# Fitting a nanobody to a bacterial methyltransferase domain protein

The target is a methyltransferase domain-containing protein from an Acidimicrobiales bacterium: MAPFGTLPAHALAWPRPTRAALEARAAAVAHEVVGDVFDLAQLDGGSAPWPDATFDTITTVAELCRFADLSVVAGEIRDHLRDGGKLVVVEPAARAGMVATARASLATWRRELRTLHLDRDVPWELHRCGWRFFRVERDTIPAAPWSLRFIAGGVCAPTDRRVPDPVAAARPHGTAEDDTPSPTSTGAPDERTTT

The starting binder is a nanobody (VHH): QVQLVESGGGLAKPGGSLRLSCVATGTISNLFAMGWYRQAPGKDRELVAEISVSGSTYYADSVKGRFTISRDDAKNAVYLQMSDLKSEDTAVYYCNIKLFEEVRGGTELRDYWGQGTRVTVSS

This is the structural model for those sequences.
Amino acid sequence: MAPFGTLPAHALAWPRPTRAALEARAAAVAHEVVGDVFDLAQLDGGSAPWPDATFDTITTVAELCRFADLSVVAGEIRDHLRDGGKLVVVEPAARAGMVATARASLATWRRELRTLHLDRDVPWELHRCGWRFFRVERDTIPAAPWSLRFIAGGVCAPTDRRVPDPVAAARPHGTAEDDTPSPTSTGAPDERTTT
Amino acid sequence: QVQLVESGGGLAKPGGSLRLSCVATGTISNLFAMGWYRQAPGKDRELVAEISVSGSTYYADSVKGRFTISRDDAKNAVYLQMSDLKSEDTAVYYCNIKLFEEVRGGTELRDYWGQGTRVTVSS
Repeated sequence: MAPFGTLPAHALAWPRPTRAALEARAAAVAHEVVGDVFDLAQLDGGSAPWPDATFDTITTVAELCRFADLSVVAGEIRDHLRDGGKLVVVEPAARAGMVATARASLATWRRELRTLHLDRDVPWELHRCGWRFFRVERDTIPAAPWSLRFIAGGVCAPTDRRVPDPVAAARPHGTAEDDTPSPTSTGAPDERTTT
Repeated sequence: QVQLVESGGGLAKPGGSLRLSCVATGTISNLFAMGWYRQAPGKDRELVAEISVSGSTYYADSVKGRFTISRDDAKNAVYLQMSDLKSEDTAVYYCNIKLFEEVRGGTELRDYWGQGTRVTVSS
């Protein structure tokens, strides 16, 4: 079993600065990886089955780009998380405003490498699939091709679930209270606002 | 602290148009998304449209082709152009923004809501 933050085989040919940034971002969020852990790499891009189990943490390091339909894999991840479970993400992620640029850059690659989906704003796309982020950090790698110039690392949970924050609970319980509706809906606020 | 002010609601006839505006004031940094939700009497609040800072958009199926969301970065404003209005569009419309805010130990995505503006579509 590879340690968290180990890059998958398809990423080993990527520019060294991008690989280093992904590894550094993974190290920066490694404390969020707790309990029973499932590494998304074990699905081998969807060719291997999910285990008959649920997990406290599911991790993905440069693996989401192997899945053509992010909404499908996001739903499967939700189904394999325990209550209070979370997804830890470290991915190439086109930034807001740069999706078309990343897509154009990817189109110049060798055909066999173009099967990777490196032209998506991963935090936005997961948000649209019913995930609430608790942390997102983004890095820019100026020397990289546009499809690999940006990465994001973050922690998220399904919108309809509350996530205890046991590793981040080294901070005091009850971060600044918010008026956010309960995450029991499909991403729309529920009737929490009575005024 | 962030405040949202909606405007542009009111009464419209079926087939008519309205344009909702929402201006965010206060400290606006690390914006993730802006959007419009609506709540009809006796119904749950539902997402109508959302726009990312990059201009990527999402629309509920019930409004696709009739409503257009847009934003103005310089003004921290989001707009909803509502066309071909139907009685089913009658609701209070709420502006929403999502920001990443610094909290202890990191950042967190926070929702801010406007007070709502009423849209009534009736003959």

Residues are numbered sequentially along each chain, not by an antibody scheme. All structures and binding outcomes here are computed predictions, and none comes from an experiment.

The site includes a target helix carrying P123, W124, H127 and R128, strand residues F133 to V136 and R138, and loop residues A94 to A96 and D121. In the starting binder, F32 of CDR1 lies against P123, W124 and H127. From CDR2, E50, S52 and S56 gather around W124, while V53 meets A96 and Y58 meets R128. E50 also forms a hydrogen bond with H127 and a salt bridge with R128. From CDR3, K98 rests on H127, F100 covers F133 and V136, and L109 and D111 engage R132.

## CDR2 by the helix, CDR3 on the strand

S56V, in CDR2, scores level with the starting design, which remains the running best. The binder's serine touches target W124, and valine keeps that contact while also reaching A96. This small addition of nonpolar surface is apparently not enough to matter.

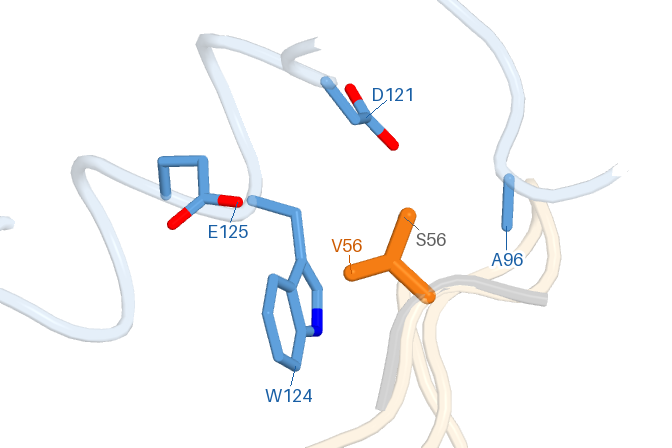
S56V near target A96, D121, W124 and E125, with the old binder overlaid on the new pose, the old side chain gray, the new one orange and target residues blue. Each close-up shows one of several predicted models, with close polar atoms joined by dashes; the text goes by what most predictions agree on, which may be fewer bonds.

With F100D in CDR3, the variant scores far below the running best. Phenylalanine lies against target F133 and V136, whereas the aspartate variant cannot be placed reliably on the target. A short, charged side chain is probably a poor substitute for a ring on this hydrophobic patch.

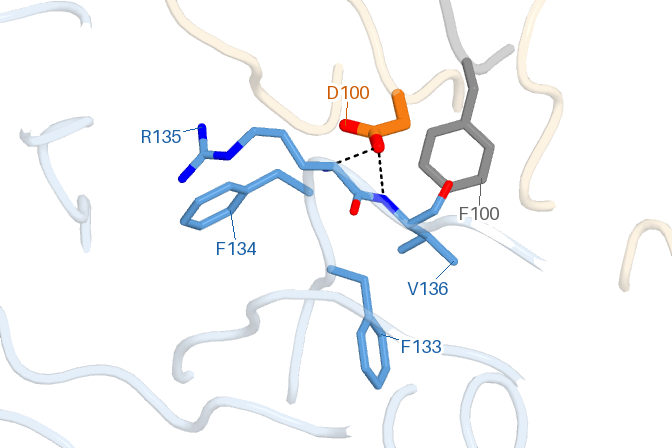
F100D beside target F133, F134, R135 and V136.

## CDR2 beside the A96 loop

S54G leaves the score essentially unchanged and is not kept. Serine and glycine both just graze target A96 and G97. The binder shifts and its E50 gains packing against target H127, with no evident benefit.

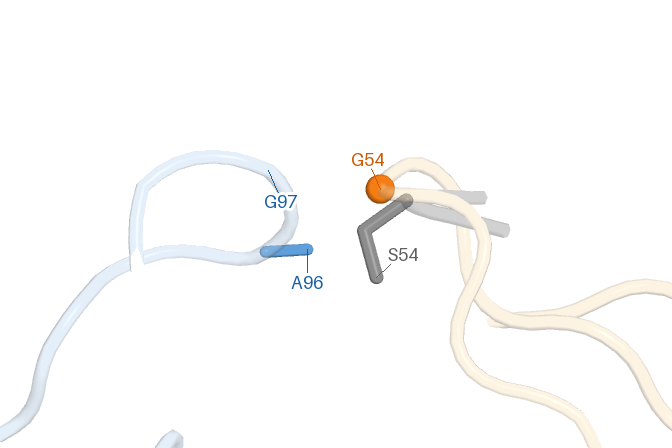
S54G next to target A96 and G97.

S54A scores above the starting design and becomes the running best. Where serine only skims the loop, alanine packs against target R95 and forms a backbone-to-backbone hydrogen bond with A96. As the binder resettles, its F32 reaches target V136 and its T107 hydrogen bonds to the backbone of target F134. Glycine also removes the hydroxyl but brings no gain, so the methyl group likely matters, either through packing or by keeping the backbone less flexible than glycine does.

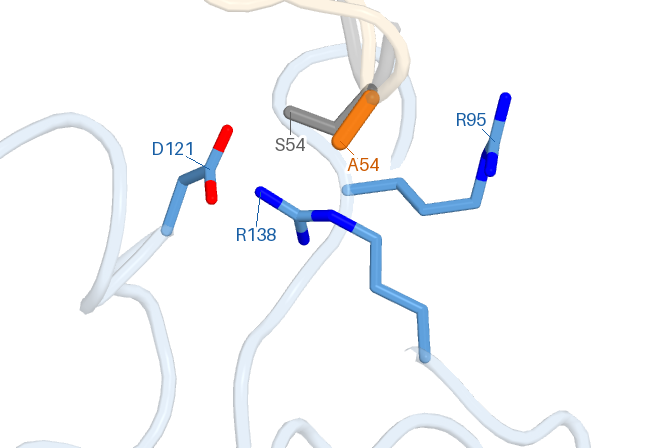
S54A among target R95, D121 and R138, with the old binder overlaid on the new pose.

## CDR3 and CDR1 along the strand and helix

T107P, made in CDR3 with S54A in place, scores below the running best. Threonine's hydrogen bond to the backbone of target F134 is lost, and proline makes only glancing contact with F134 and R135. Proline has no hydrogen-bond donor and also restricts the backbone, so the cost may come from loop shape as well as the missing bond.

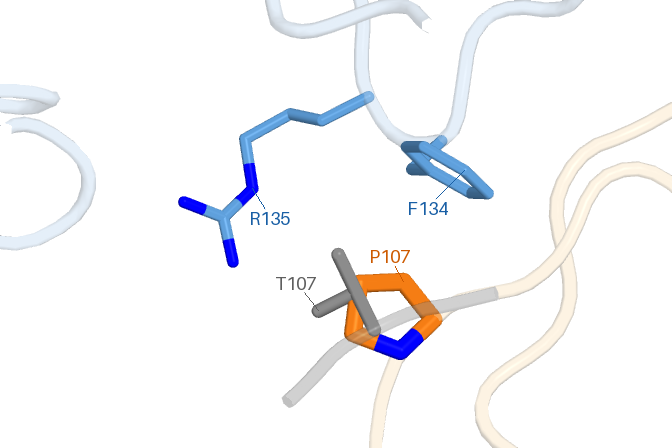
T107P alongside target F134 and R135.

The CDR1 replacement F32N drops the score far below the running best. The binder's ring spans target H127 and V136, linking helix and strand, and with asparagine no dependable complex is predicted. The smaller, polar amide presumably cannot fill that space.

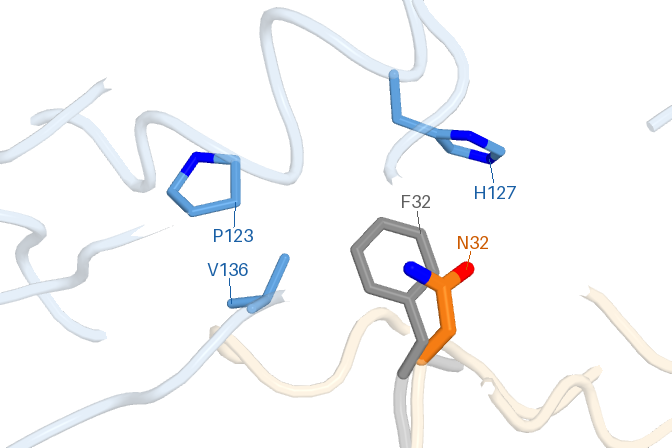
F32N with target P123, H127 and V136, the variant overlaid on the earlier pose.

## CDR2 around W124 and D121

S52W scores far below the running best. Binder S52 sits against target W124 and hydrogen bonds to D121. The tryptophan variant has no trustworthy pose to inspect, but a reasonable inference is that an indole is too large for the gap that serine occupies.

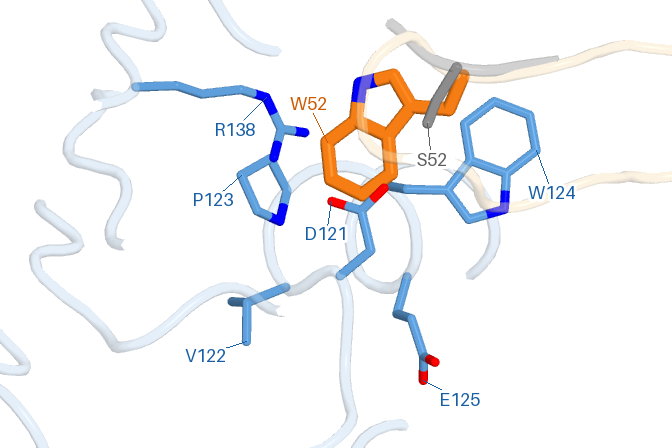
S52W near target D121, P123, W124 and R138, the variant overlaid on the earlier pose.

S56F lifts the score above the running best and is carried forward, giving S54A+S56F. Before the replacement, binder S56 touches target D121 and W124 and hydrogen bonds to D121. Phenylalanine gives up that bond, keeps both neighbors, and extends to A94, R95, A96 and V99. Elsewhere, binder F32 gains contact with target P123, and binder A54 with D121. The ring seems to fill a largely nonpolar recess between loop and helix, which valine, tried on the starting design, may be too short to span.

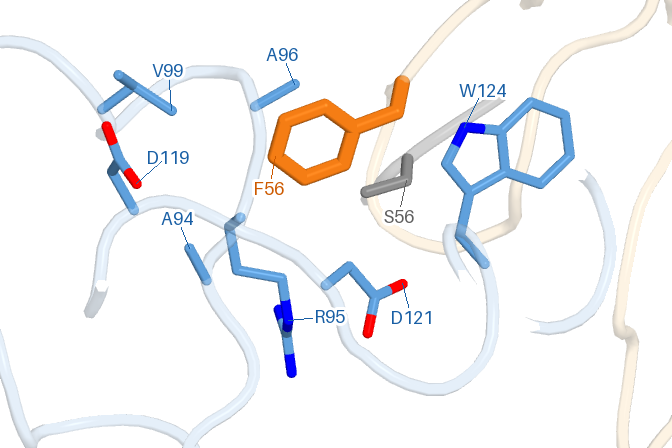
S56F among target A94, R95, A96, V99, D121 and W124.

On this background, S52M scores far below the running best. Methionine retains serine's contact with target W124 and adds P123, but the pose moves and binder A54 loses its packing against target R95 and D121. Together with the tryptophan result, this suggests that bulk at position 52 displaces CDR2. A residue can gain contacts of its own while costing its neighbors theirs.

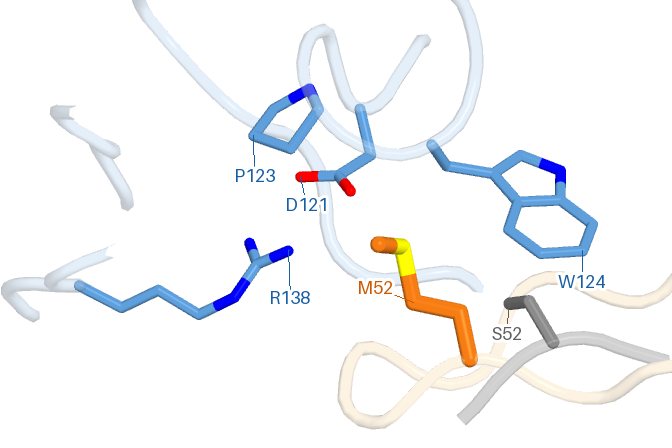
S52M beside target D121, P123, W124 and R138.

## The strand face and the space between loop and helix

F100E puts the variant far below the running best in score. The binder's phenylalanine now lies along target F133, F134, R135 and V136, whereas glutamate keeps only V136 and forms a salt bridge with R138. The interface also rearranges: binder F32 trades V136 for W124, E50 moves its hydrogen bond from H127 to W124, S52 bonds to D121, and T107 releases F134. Both acidic replacements at position 100 fare badly, which suggests that covering the strand is worth more than a new charge pair.

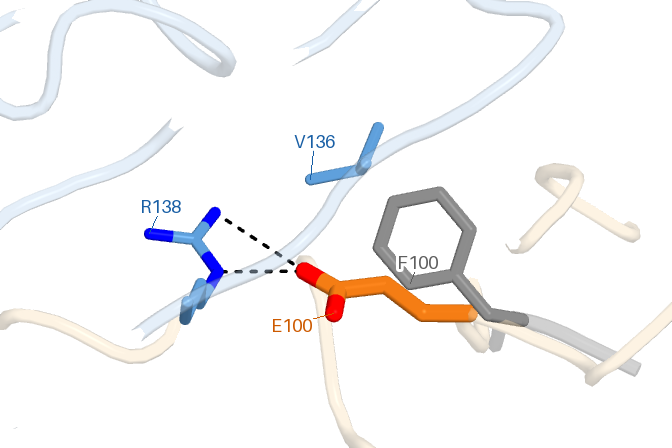
F100E with target V136 and R138, the old binder overlaid on the new pose.

The F56D variant scores far below the running best. Aspartate still touches target A96, D121 and W124, but loses the ring's contacts with A94, R95 and V99 and places its negative charge close to D121. Binder A54 loses its backbone bond to A96 and its packing on D121, and binder V53 leaves target R138. Charge repulsion and lost packing probably both contribute.

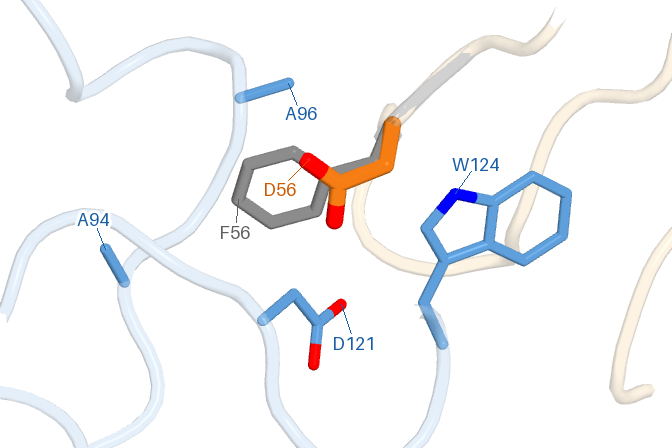
F56D near target A94, A96, D121 and W124, the old binder overlaid on the new pose.

## The CDR2 face and the CDR3 flank

Y58F, in CDR2, scores on a par with the running best, so tyrosine stays. Either ring rests against target W124 and R128, which implies that the hydroxyl adds little to predicted binding.

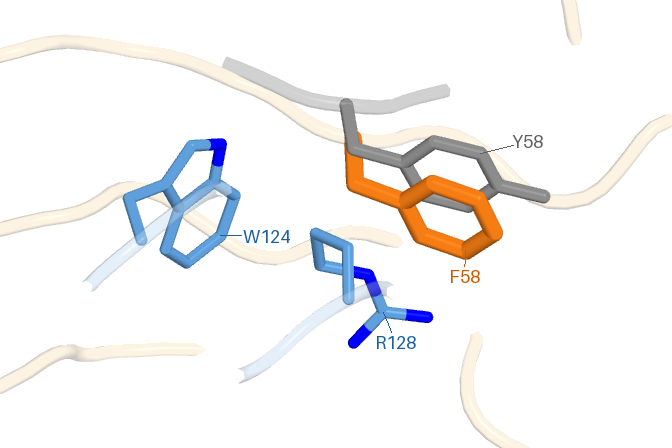
Y58F against target W124 and R128.

R110V, in CDR3, makes no appreciable difference to the score and is not retained. Arginine has no consistent partner on the target, and valine merely brushes target R132. Binder T107 loses its hydrogen bond to target F134 without an evident penalty, a hint that the cost of T107P involves more than that bond.

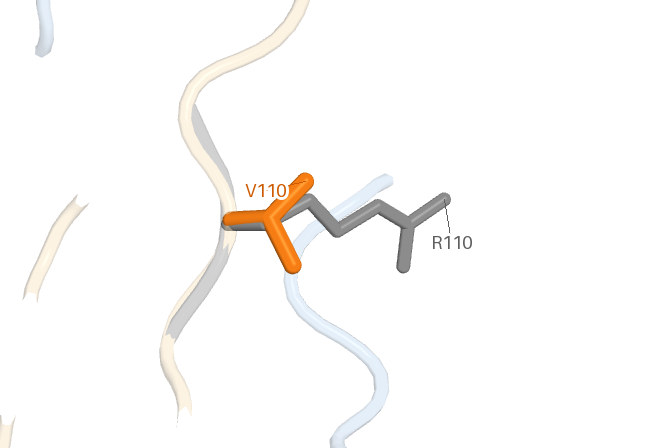
R110V with the old binder overlaid on the new pose and no target residue near enough to draw.

F56M scores below the running best. Methionine preserves the contacts with target A94, R95, A96, D121 and W124, but misses V99. Its nonpolar chain is less costly than aspartate, yet a broad, rigid ring appears to fill this space better than a flexible thioether does.

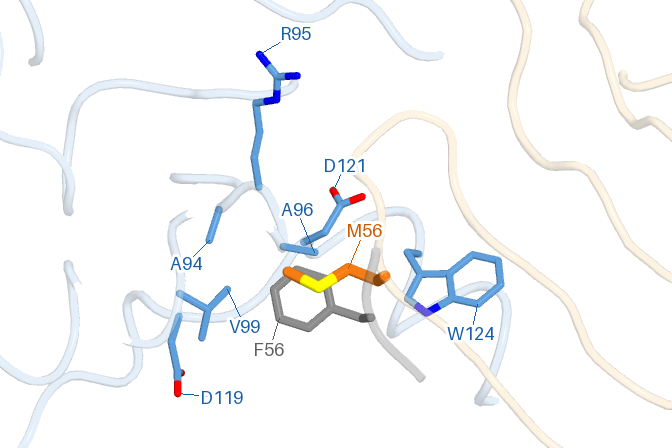
F56M among target A94, R95, A96, V99, D121 and W124.

## CDR3 at the edge of the site

With L109I, the score falls below the running best. Leucine lightly touches target F133 and F134, and isoleucine is similarly tenuous against H127 and F133, so the local contacts do not explain the result. The effect may be indirect, with branching nearer the backbone altering the loop. As with F100E, binder F32 moves from V136 to W124, E50 switches its hydrogen bond from H127 to W124, and S52 gains a bond to D121.

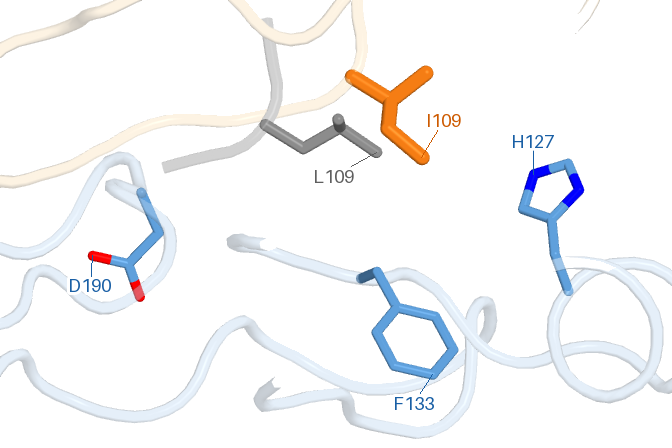
L109I with target H127, F133 and D190.

G105I scores about even with the running best and is not adopted. Glycine only skims target P166, while isoleucine packs against D165 and A168. This extra contact outside the center of the site brings no predicted advantage.

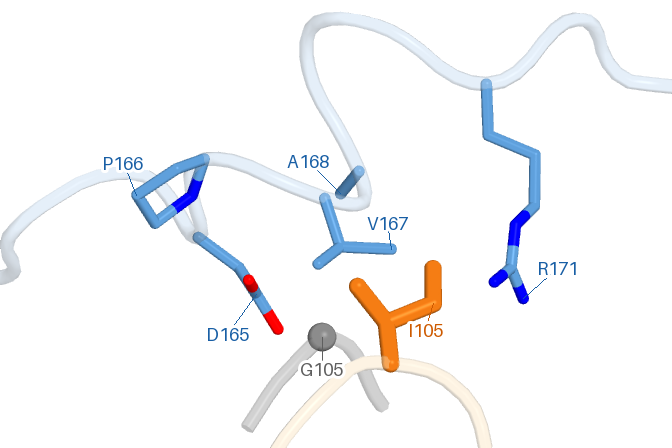
G105I beside target D165, P166, V167 and A168.

For E108S, the score is much the same as that of the running best, which stands. Glutamate grazes target F134, and serine grazes F134 and T184. Neither side chain seems to carry much of the interface.

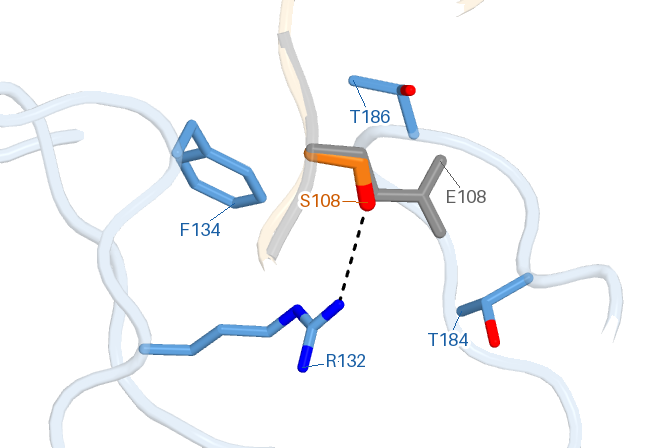
E108S near target R132, F134, T184 and T186, the old binder overlaid on the new pose.

## The whole interface

The best design overall is S54A+S56F, which scores far above the start and has a confidently predicted interface: QVQLVESGGGLAKPGGSLRLSCVATGTISNLFAMGWYRQAPGKDRELVAEISVAGFTYYADSVKGRFTISRDDAKNAVYLQMSDLKSEDTAVYYCNIKLFEEVRGGTELRDYWGQGTRVTVSS

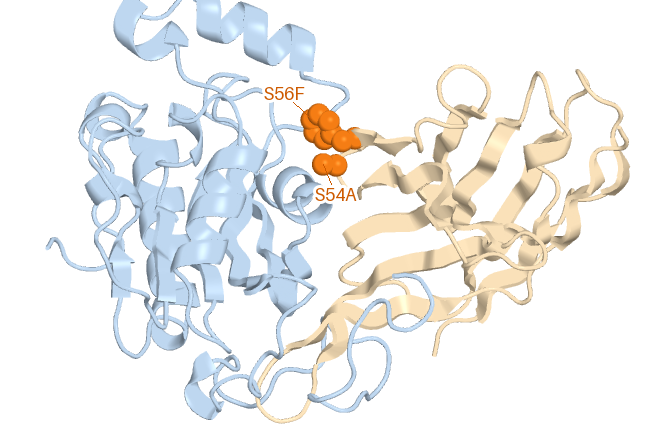
The final complex, with the target pale blue, the binder pale orange and the side chains of S54A+S56F as orange spheres.

The predictions favor a binder that surrounds the target helix with aromatic rings. Binder F56 fills the space bounded by target A94 to A96, V99, D121 and W124. Binder F32 joins P123 and H127 to V136, and F100 covers the strand from F133 to V136. At binder position 58, either tyrosine or phenylalanine serves against W124 and R128.

Between these rings, small residues are favored: serine at 52 against target W124, and alanine at 54, whose backbone pairs with target A96. Binder E50 supplies polar links to H127 and R128, while V53 meets R138 and K98 meets H127, although no variant tests these positions. In CDR3, threonine is preferred to proline at 107 and leucine to isoleucine at 109, whereas the replacements tried at 105, 108 and 110 change little.

For predicted binding, the things to avoid are bulk at binder position 52, a small polar residue in place of the ring at 32, and acidic side chains at 56 or 100, even where one can form a salt bridge.